# A nanobody at the helix and strand edge of a flavodoxin family protein

A tyrosine stood at the centre of this site on a flavodoxin family protein, flanked along its strand by two glutamates and bordered by a polar helix.

Target sequence: MRVTAFIGSARIKHTYNATEQFLQKLQALGDVEYEIVRLSDYKLETCKGCKLCLDKGEELCPLKDNRDKLIDRMINSDGVIFASPNYSFQVSALMKIFLDRLGFLFHRPRFFGKTFTSIVSQGIYGGKDIVKYFNFIGNALGFNVIKGSCITTREPMIEKEQKKSEGNMG

Starting nanobody: QVQLQESGGGLVEAGGSLRLSCLGSGLIFSNRPPGWFRQAPGKEREFVASISPGGSYTNYADSVKGRFTISRDNAKNTVYLQMSSLKPEDTAVYYCAGRDPDWERVWGQGTQVTVSS

A model of the two together, with the target as the first chain:
């Protein structure tokens, strides 16, 4: 089983750590190979809204970047995880740019038979709505969706909260 | 396209220490868990150690646990195996291992470790 996680934060902090912990636990349960893709390590331009990918063909997108490499990672996986911090009650800007560049796939879904889930990290609340949004995205792309997870962390008292979060994930 | 290069092998006395290095090309170590394997003459290649892409999780074969330490330096794109309390049974060719984007296993050429009595 091959699983690719896409991380919508640039820093190796709560979102990344929760995702890595989840994947390590999953690998301990069975024959799982995984990769972790930080969106910040890839060139991904903001969609310009030209609609060429929708109207003419996905290869006609004028942006010369890593969109297709990221899509190929999903195609070459059995399971996909989208992981994002809760930034102002929504996915991170990095994650939103990625989702915008997948827009043509809502009309031409190609991930049937693959599994999808999500991981949302937050400091306060509102992350459950982001999980609902990711569940919708996964369904619209044709995935078999497993309900995503939301975890709460706080910058003060980080050691205590980190131990509690690790226990809840594990 | 993706390549791994081991170094640091050699001859060492029993009870001694040795540090192996594996230099990787591209993003081979940043996205997927790298590891070390070894193969003694006439035996199958066996798992030794692995480390997660973020560096927070390590796994060891029972035969080396407590004696070997895997680590990584992302700035140098390098994975290390610190070997201590070496035994003659640790004599083998040590291979660095990773996965390419097509999920194919990538091996280095190997580095010989010989532990004398």
């Amino acid at each position: 089983m091959r699983v690719t996680a896409f991380i919508g934060s640039a820093r190796i902090k709560h979102t990344y750590n929760a995702t890595e912990q989840f994947l390590q636990k999953l690998q301990a349960l069975g024959d799982v190979e995984y990769e972790i893709v930080r969106l910040s390590d890839y060139k991904l331009e903001t969609c310009k809204g030209c609609k060429l990918c929708l109207d003419k063909g996905e290869e006609l997108c004028p942006l010369k970047d890593n969109r297709d490499k990221l899509i190929d990672r999903m195609i070459n996986s059995d399971g996909v995880i989208f992981a994002s911090p809760n930034y102002s009650f929504q996915v991170s800007a990095l994650m939103k740019i990625f989702l915008d560049r997948l827009g043509f796939l809502f009309h031409r879904p190609r991930f049937f038979g693959k599994t999808f889930t999500s991981i949302v990290s937050q400091g306060i609340y509102g992350g459950k709505d982001i999980v609902k949004y990711f569940n919708f995205i996964g369904n619209a792309l044709g995935f078999n969706v497993i309900k995503g997870s939301c975890i709460t962390t706080r910058e003060p008292m980080i050691e205590k909260e980190q131990k509690k979060s690790e226990g809840n994930m594990g | 396209q993706v390549q791994l290069q081991e170094s640091g092998g050699g001859l060492v006395e029993a009870g001694g220490s040795l540090r192996l290095s594996c230099l990787g090309s591209g993003l081979i170590f940043s996205n997927r868990p790298p590891g070390w394997f070894r193969q003694a003459p006439g035996k199958e290649r066996e798992f030794v150690a692995s480390i997660s892409p973020g560096g927070s999780y390590t796994n060891y074969a029972d035969s080396v646990k407590g004696r070997f330490t895997i680590s990584r330096d992302n700035a140098k794109n390098t994975v290390y195996l610190q070997m201590s309390s070496l035994k003659p049974e640790d004599t083998a060719v040590y291979y660095c291992a990773g996965r390419d984007p097509d999920w194919e296993r990538v091996w280095g050429q190997g580095t010989q470790v010989t532990v004398s009595s």

That tyrosine, Y34, met binder residues from all three loops: P33 in CDR1, P53 in CDR2 and W103 in CDR3. CDR2 also lay along the target helix bearing E20 and Q24. Numbering is sequential along each chain and follows no antibody scheme.

All structures and binding effects were computed, not measured. Each variant was made from, and compared with, the best design so far, called the parent.

## 1. S56->L

In CDR2, S56 only grazed target E20. With leucine there, the binder was predicted to hold the target more firmly, and this variant became the parent. L56 rested against target N17, and binder S50 and N59 gained hydrogen bonds to target Q24, although N31 lost its bond to target Y42. The larger side chain probably helped seat CDR2 on the helix.

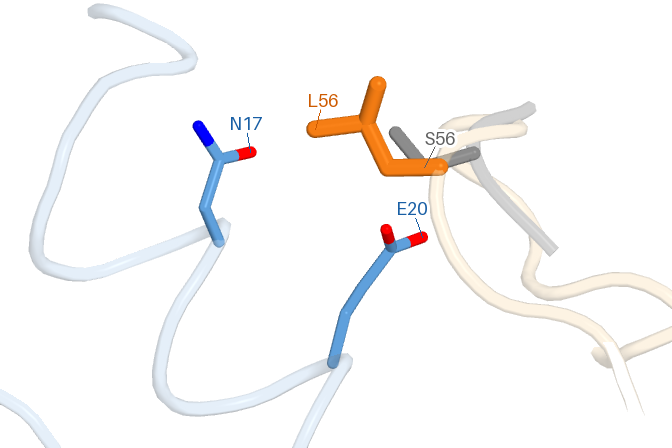
S56->L beside target N17 and E20, with the old side chain gray, the new one orange and target residues blue. Dashes in these pictures mark polar contacts in a single prediction; the text counts only contacts that most of the models share.

## 2. P53->A, G54->F and W103->F

Binder P53 lay against target E20 and Y34, G54 hydrogen-bonded to E20 through its backbone, and W103 covered target R2 and E33 through E35. After these edits, the binder was expected to bind far more loosely. No reliable pose emerged. Two trimmed contacts and a bulky replacement for glycine could each have contributed.

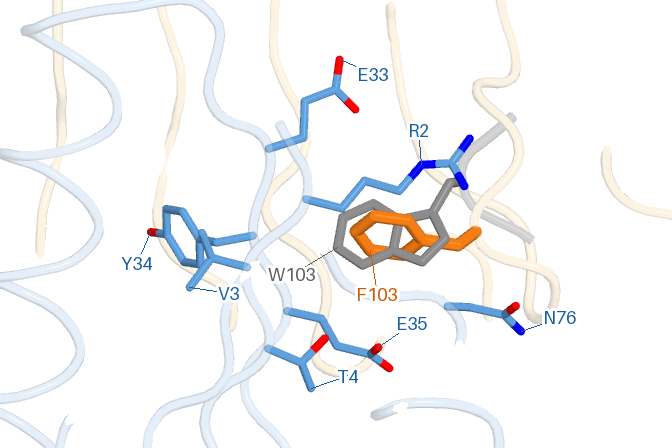
W103->F among target R2, E33, Y34 and E35.

## 3. S50->L and S52->I

Both CDR2 serines made hydrogen bonds, S50 to target Q24 and Q27, and S52 to target E20. With both replaced, predicted binding came out far weaker than for the parent. The binder could not be placed with confidence. Branched hydrocarbons cannot make those bonds and may also have crowded the helix.

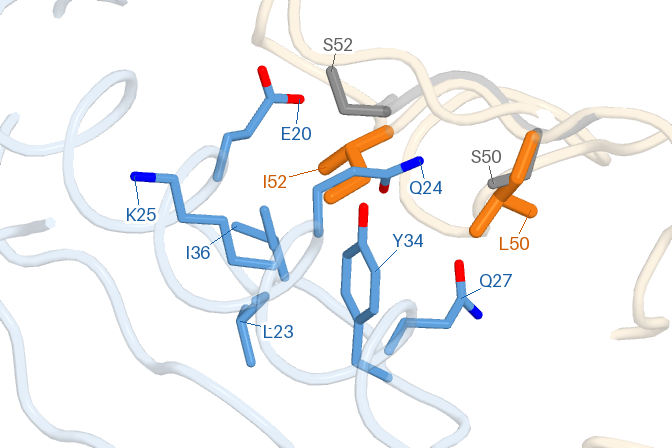
S50->L and S52->I laid onto the parent's pose, near target E20, Q24, Q27 and Y34.

## 4. P33->L and N59->T

Binder P33 touched target Y34, while N59 in CDR2 contacted target Q24 and A28 and bonded to the Q24 backbone. Against the parent, this variant's computed binding was judged far worse. It had no dependable pose. Losing proline may have reshaped CDR1, but the two edits were not separated.

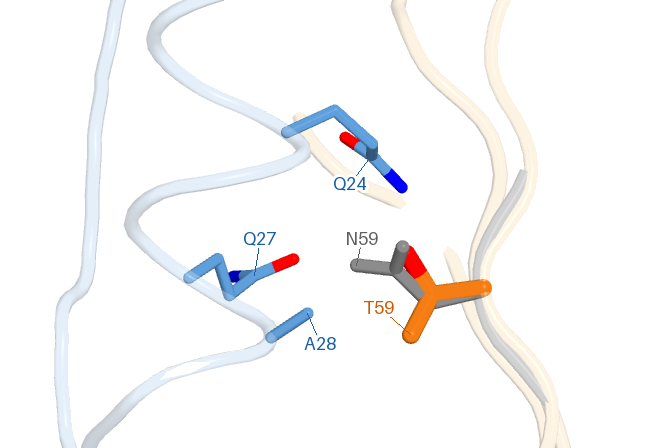
N59->T laid onto the parent's pose, beside target Q24, Q27 and A28.

## 5. G55->L

G55 in CDR2 made only glancing contact with target E20. With leucine, the modelled binder held the target less firmly. L55 still hardly reached E20, and binder S50 and N59 lost their hydrogen bonds to target Q24, though W103 gained one to the backbone of target N76. Glycine may have allowed a loop shape that leucine disfavored.

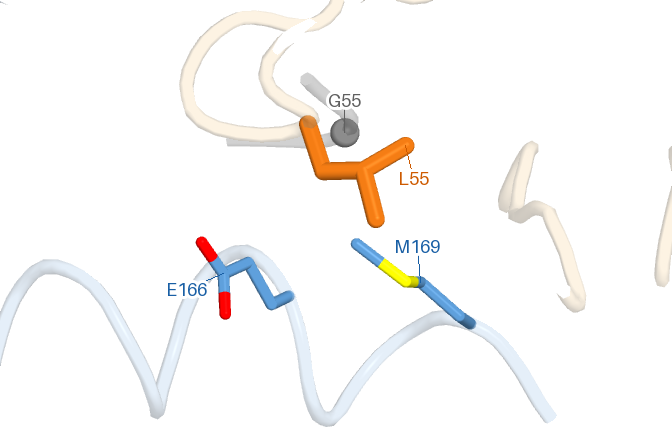
G55->L near target E166 and M169, with the parent laid onto the new pose.

## 6. P53->A and W103->F

Binder P53 and W103 both met target Y34, and this time they were edited with G54 left intact. After the pair of edits, the binder was expected to bind far more loosely. Again there was no reliable pose. The pair thus sufficed for a large loss without G54->F, perhaps by weakening the packing around Y34.

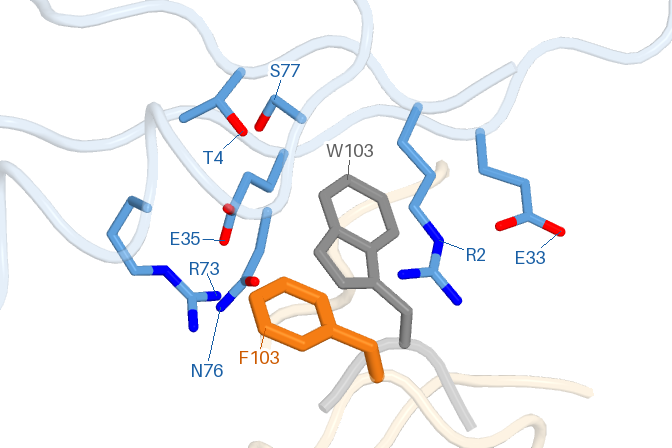
W103->F laid onto the parent's pose, near target R2, T4, E33 and E35.

## 7. S52->G and Y57->F

In CDR2, S52 hydrogen-bonded to target E20, while Y57 spanned target N17, E20, Q21 and Q24 and bonded to the N17 backbone. Predicted binding came out stronger than for the parent, and both edits were carried forward.

F57 kept the ring contacts, and its backbone bonded to target E20 and Q24. Binder L56 spread onto target Y16 and E20 and added its own backbone bond to E20, while N59 lost some contact with target Q24. Removing two hydroxyls may have let the main chain settle closer, though neither edit was tested alone.

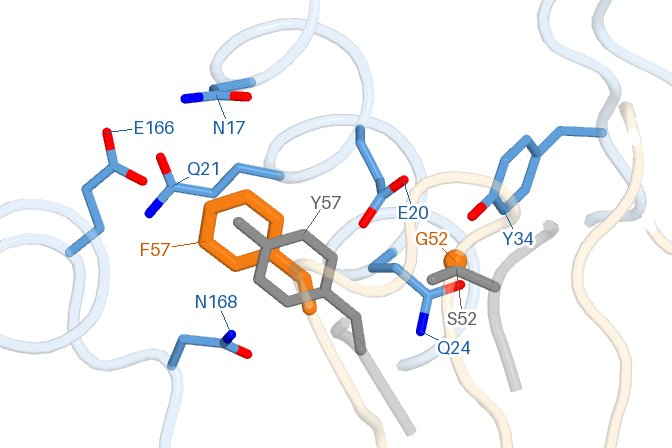
S52->G and Y57->F beside target N17, E20, Q21, Q24 and Y34.

## 8. S30->R

S30 in CDR1 had no lasting contact with the target. The variant's computed binding was judged about equivalent, and the parent was retained. R30 brushed target D41 and Y42, and the backbone of binder P101 gained a bond to target R73. So loose an approach between opposite charges probably offered little in water.

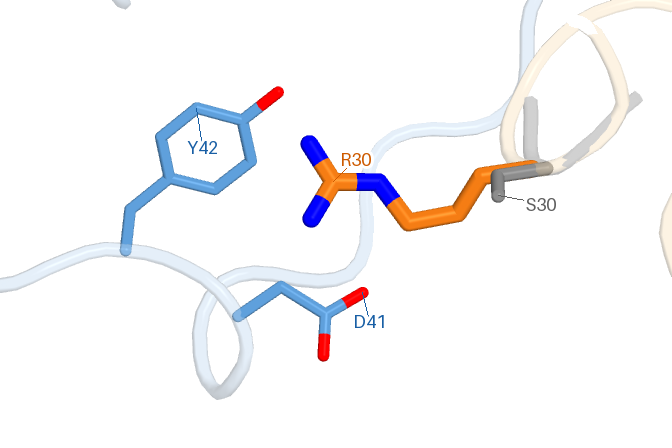
S30->R near target D41 and Y42.

## 9. G52->S, L56->R and F57->Y

Binder G52 skimmed the target, L56 covered target Y16, N17 and E20, and F57 lay along the same helix. With these edits, the binder was predicted to hold the target less firmly. S52 regained its bond to target E20, but positions 56 and 57 lost their backbone bonds, and R56 rested only on target N17. Because two edits undid variant 7, the effect of arginine itself remained unclear.

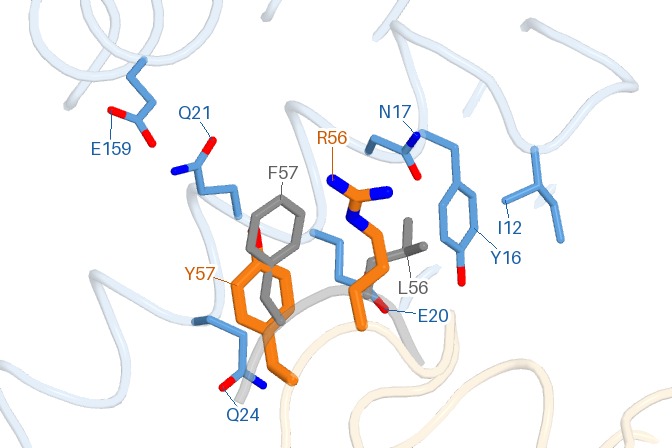
L56->R and F57->Y beside target Y16, N17, E20, Q21 and Q24.

## 10. P101->A

P101 in CDR3 made no persistent target contact in the parent. After the edit, the binder was expected to bind much as before, and proline was kept. Alanine found no steady partner either, suggesting that this side chain contributed little.

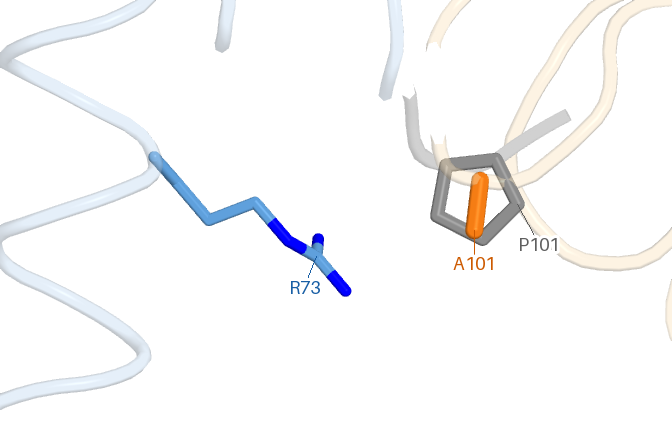
P101->A near target R73.

## 11. N31->H, P33->F and T58->L

In CDR1, N31 bonded to the backbone of target I36 and P33 met target Y34, while T58 in CDR2 grazed target Q24. Predicted binding came out far weaker than for the parent. No pose could be trusted. Both variants that replaced P33 fared badly, consistent with a need for proline, but both carried other edits.

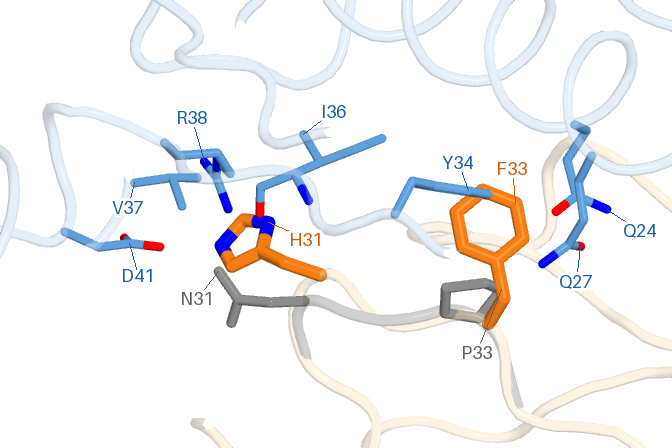
N31->H and P33->F laid onto the parent's pose, near target Q27, Y34, I36 and V37.

## 12. N31->D and F57->G

Binder N31 paired backbone to backbone with target I36, and the F57 ring covered the target helix from N17 to Q24. Compared with the parent, the variant's computed binding was judged worse. D31 kept the pairing, bonded to target Y42 and formed a salt bridge with target R73, but approached the like charge of target E35. G57 offered no ring, and binder L56 lost packing too. Either repulsion or the uncovered helix could explain the decline.

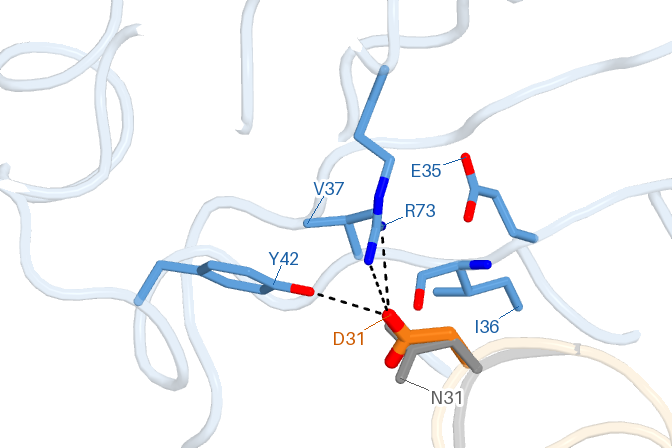
N31->D among target E35, I36, Y42 and R73.

## 13. G52->A, T58->K and R99->K

Binder G52 and T58 touched the target lightly, while R99 in CDR3 formed a salt bridge with target E33. With these edits, the modelled binder held the target less firmly. K99 preserved the bridge, K58 stayed peripheral, and A52 pressed on target E20. Binder G54 and L56 lost contacts with target Y16, as did P53 with target I36. The added methyl may have displaced CDR2, although it was not tested alone.

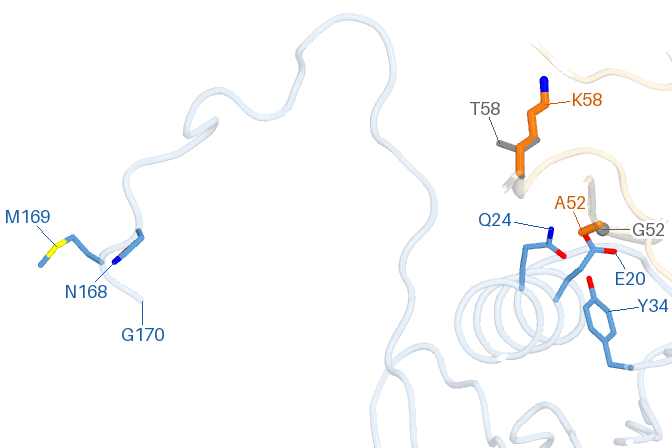
G52->A and T58->K near target E20, Q24 and Y34.

## 14. F57->N, T58->L and D102->Y

Binder F57 lay across the helix, whereas T58 and the CDR3 residue D102 only brushed target Q24 and R2, respectively. After these edits, the binder was expected to bind far more loosely. Its position was uncertain. Loss of the ring was a plausible cause, as in variant 12, but T58->L had also accompanied an earlier large loss.

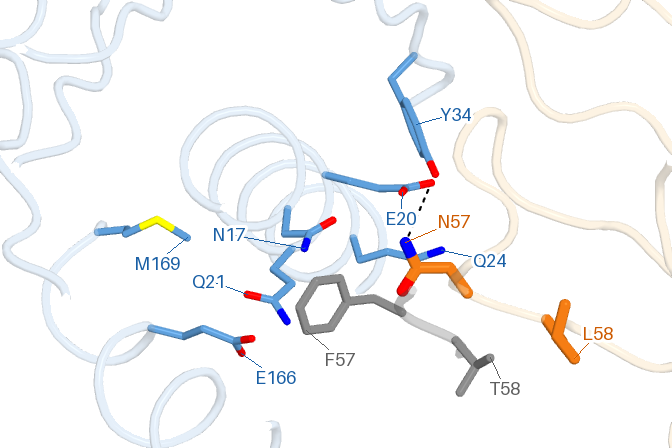
F57->N and T58->L beside target N17, E20, Q21 and Q24.

## 15. R32->F, T58->S and N59->T

R32 in CDR1 formed a salt bridge with target E35 but sat near the positive charge of target R73. Binder T58 grazed target Q24, and N59 bonded to that residue's backbone. Predicted binding came out stronger than for the parent, and all three edits were carried forward.

F32 lay on target Y34 and E35, and binder N31 gained contacts with target E35 and I36, though it lost one bond to I36. T59 bonded to target Q24 and fitted against Q24 and A28, while binder S50 lost its Q24 bond and S58 stayed peripheral. Closer packing and relief of repulsion may both have helped. The presence of N59->T here also pointed toward P33->L as the liability in variant 4.

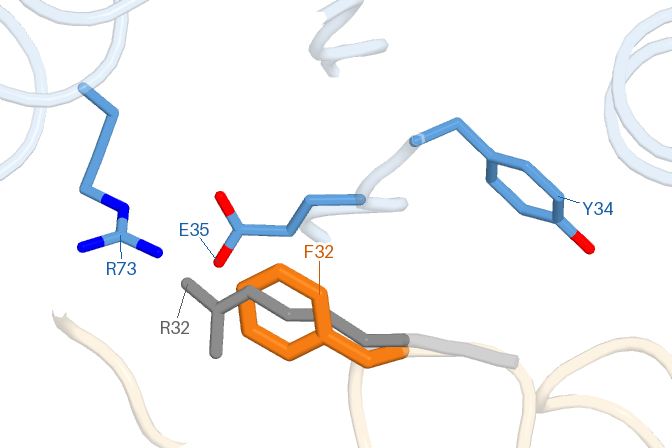
R32->F beside target Y34, E35 and R73.

## 16. F32->A and S50->V

Binder F32 covered target Y34 and E35, and S50 hydrogen-bonded to target Q27. Against the parent, this variant's computed binding was judged far worse. Both new side chains scarcely reached those partners. Binder N31 also lost its hold on target E35, and F57 on target N17. Weakening the strand and helix contacts together probably accounted for the size of the loss.

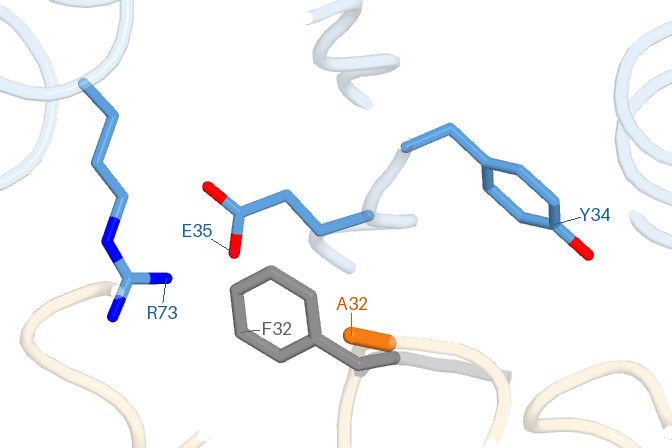
F32->A beside target Y34, E35 and R73.

## What the predictions favored

Variant 15 was the best design overall, with a confidently modelled interface and far better predicted binding than the start. It carried R32->F, S52->G, S56->L, Y57->F, T58->S and N59->T.

Final sequence: QVQLQESGGGLVEAGGSLRLSCLGSGLIFSNFPPGWFRQAPGKEREFVASIGPGGLFSTYADSVKGRFTISRDNAKNTVYLQMSSLKPEDTAVYYCAGRDPDWERVWGQGTQVTVSS

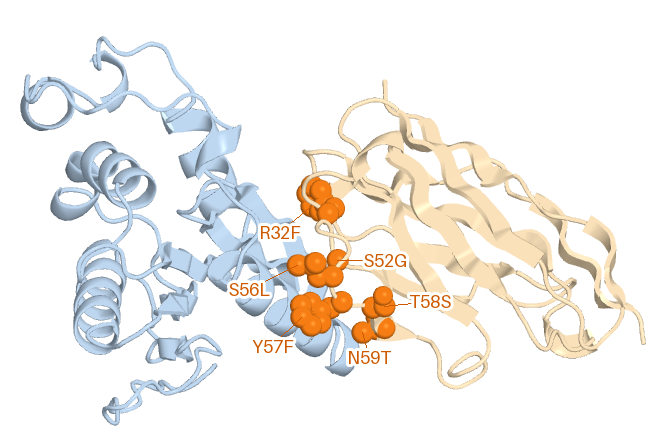
The final complex, with the target pale blue, the binder pale orange and side chains that differ from the start as orange spheres.

Along the target helix, the predictions favored hydrophobic side chains combined with backbone hydrogen bonds. Binder L56 and F57 covered the surface from target Y16 to Q24, while the main chain at 54, 56 and 57 engaged target E20. Glycine at binder positions 52, 54 and 55 appeared to permit that fit, and the small polar S50 and T59 bonded to target Q27 and Q24. Of the retained edits, only S56->L was tested alone.

Along the target strand, they favored rings around Y34, supplied by binder F32, P33, P53 and W103. Neutral N31 paired with target I36, and a positive side chain at binder position 99 met target E33. The edits at binder positions 30 and 101 made little difference.

The changes to avoid, inferred mostly from combined edits, were added bulk at binder positions 50, 52 and 55, replacement of the prolines at 33 and 53, and smaller side chains in place of the aromatics at 32, 57 and 103.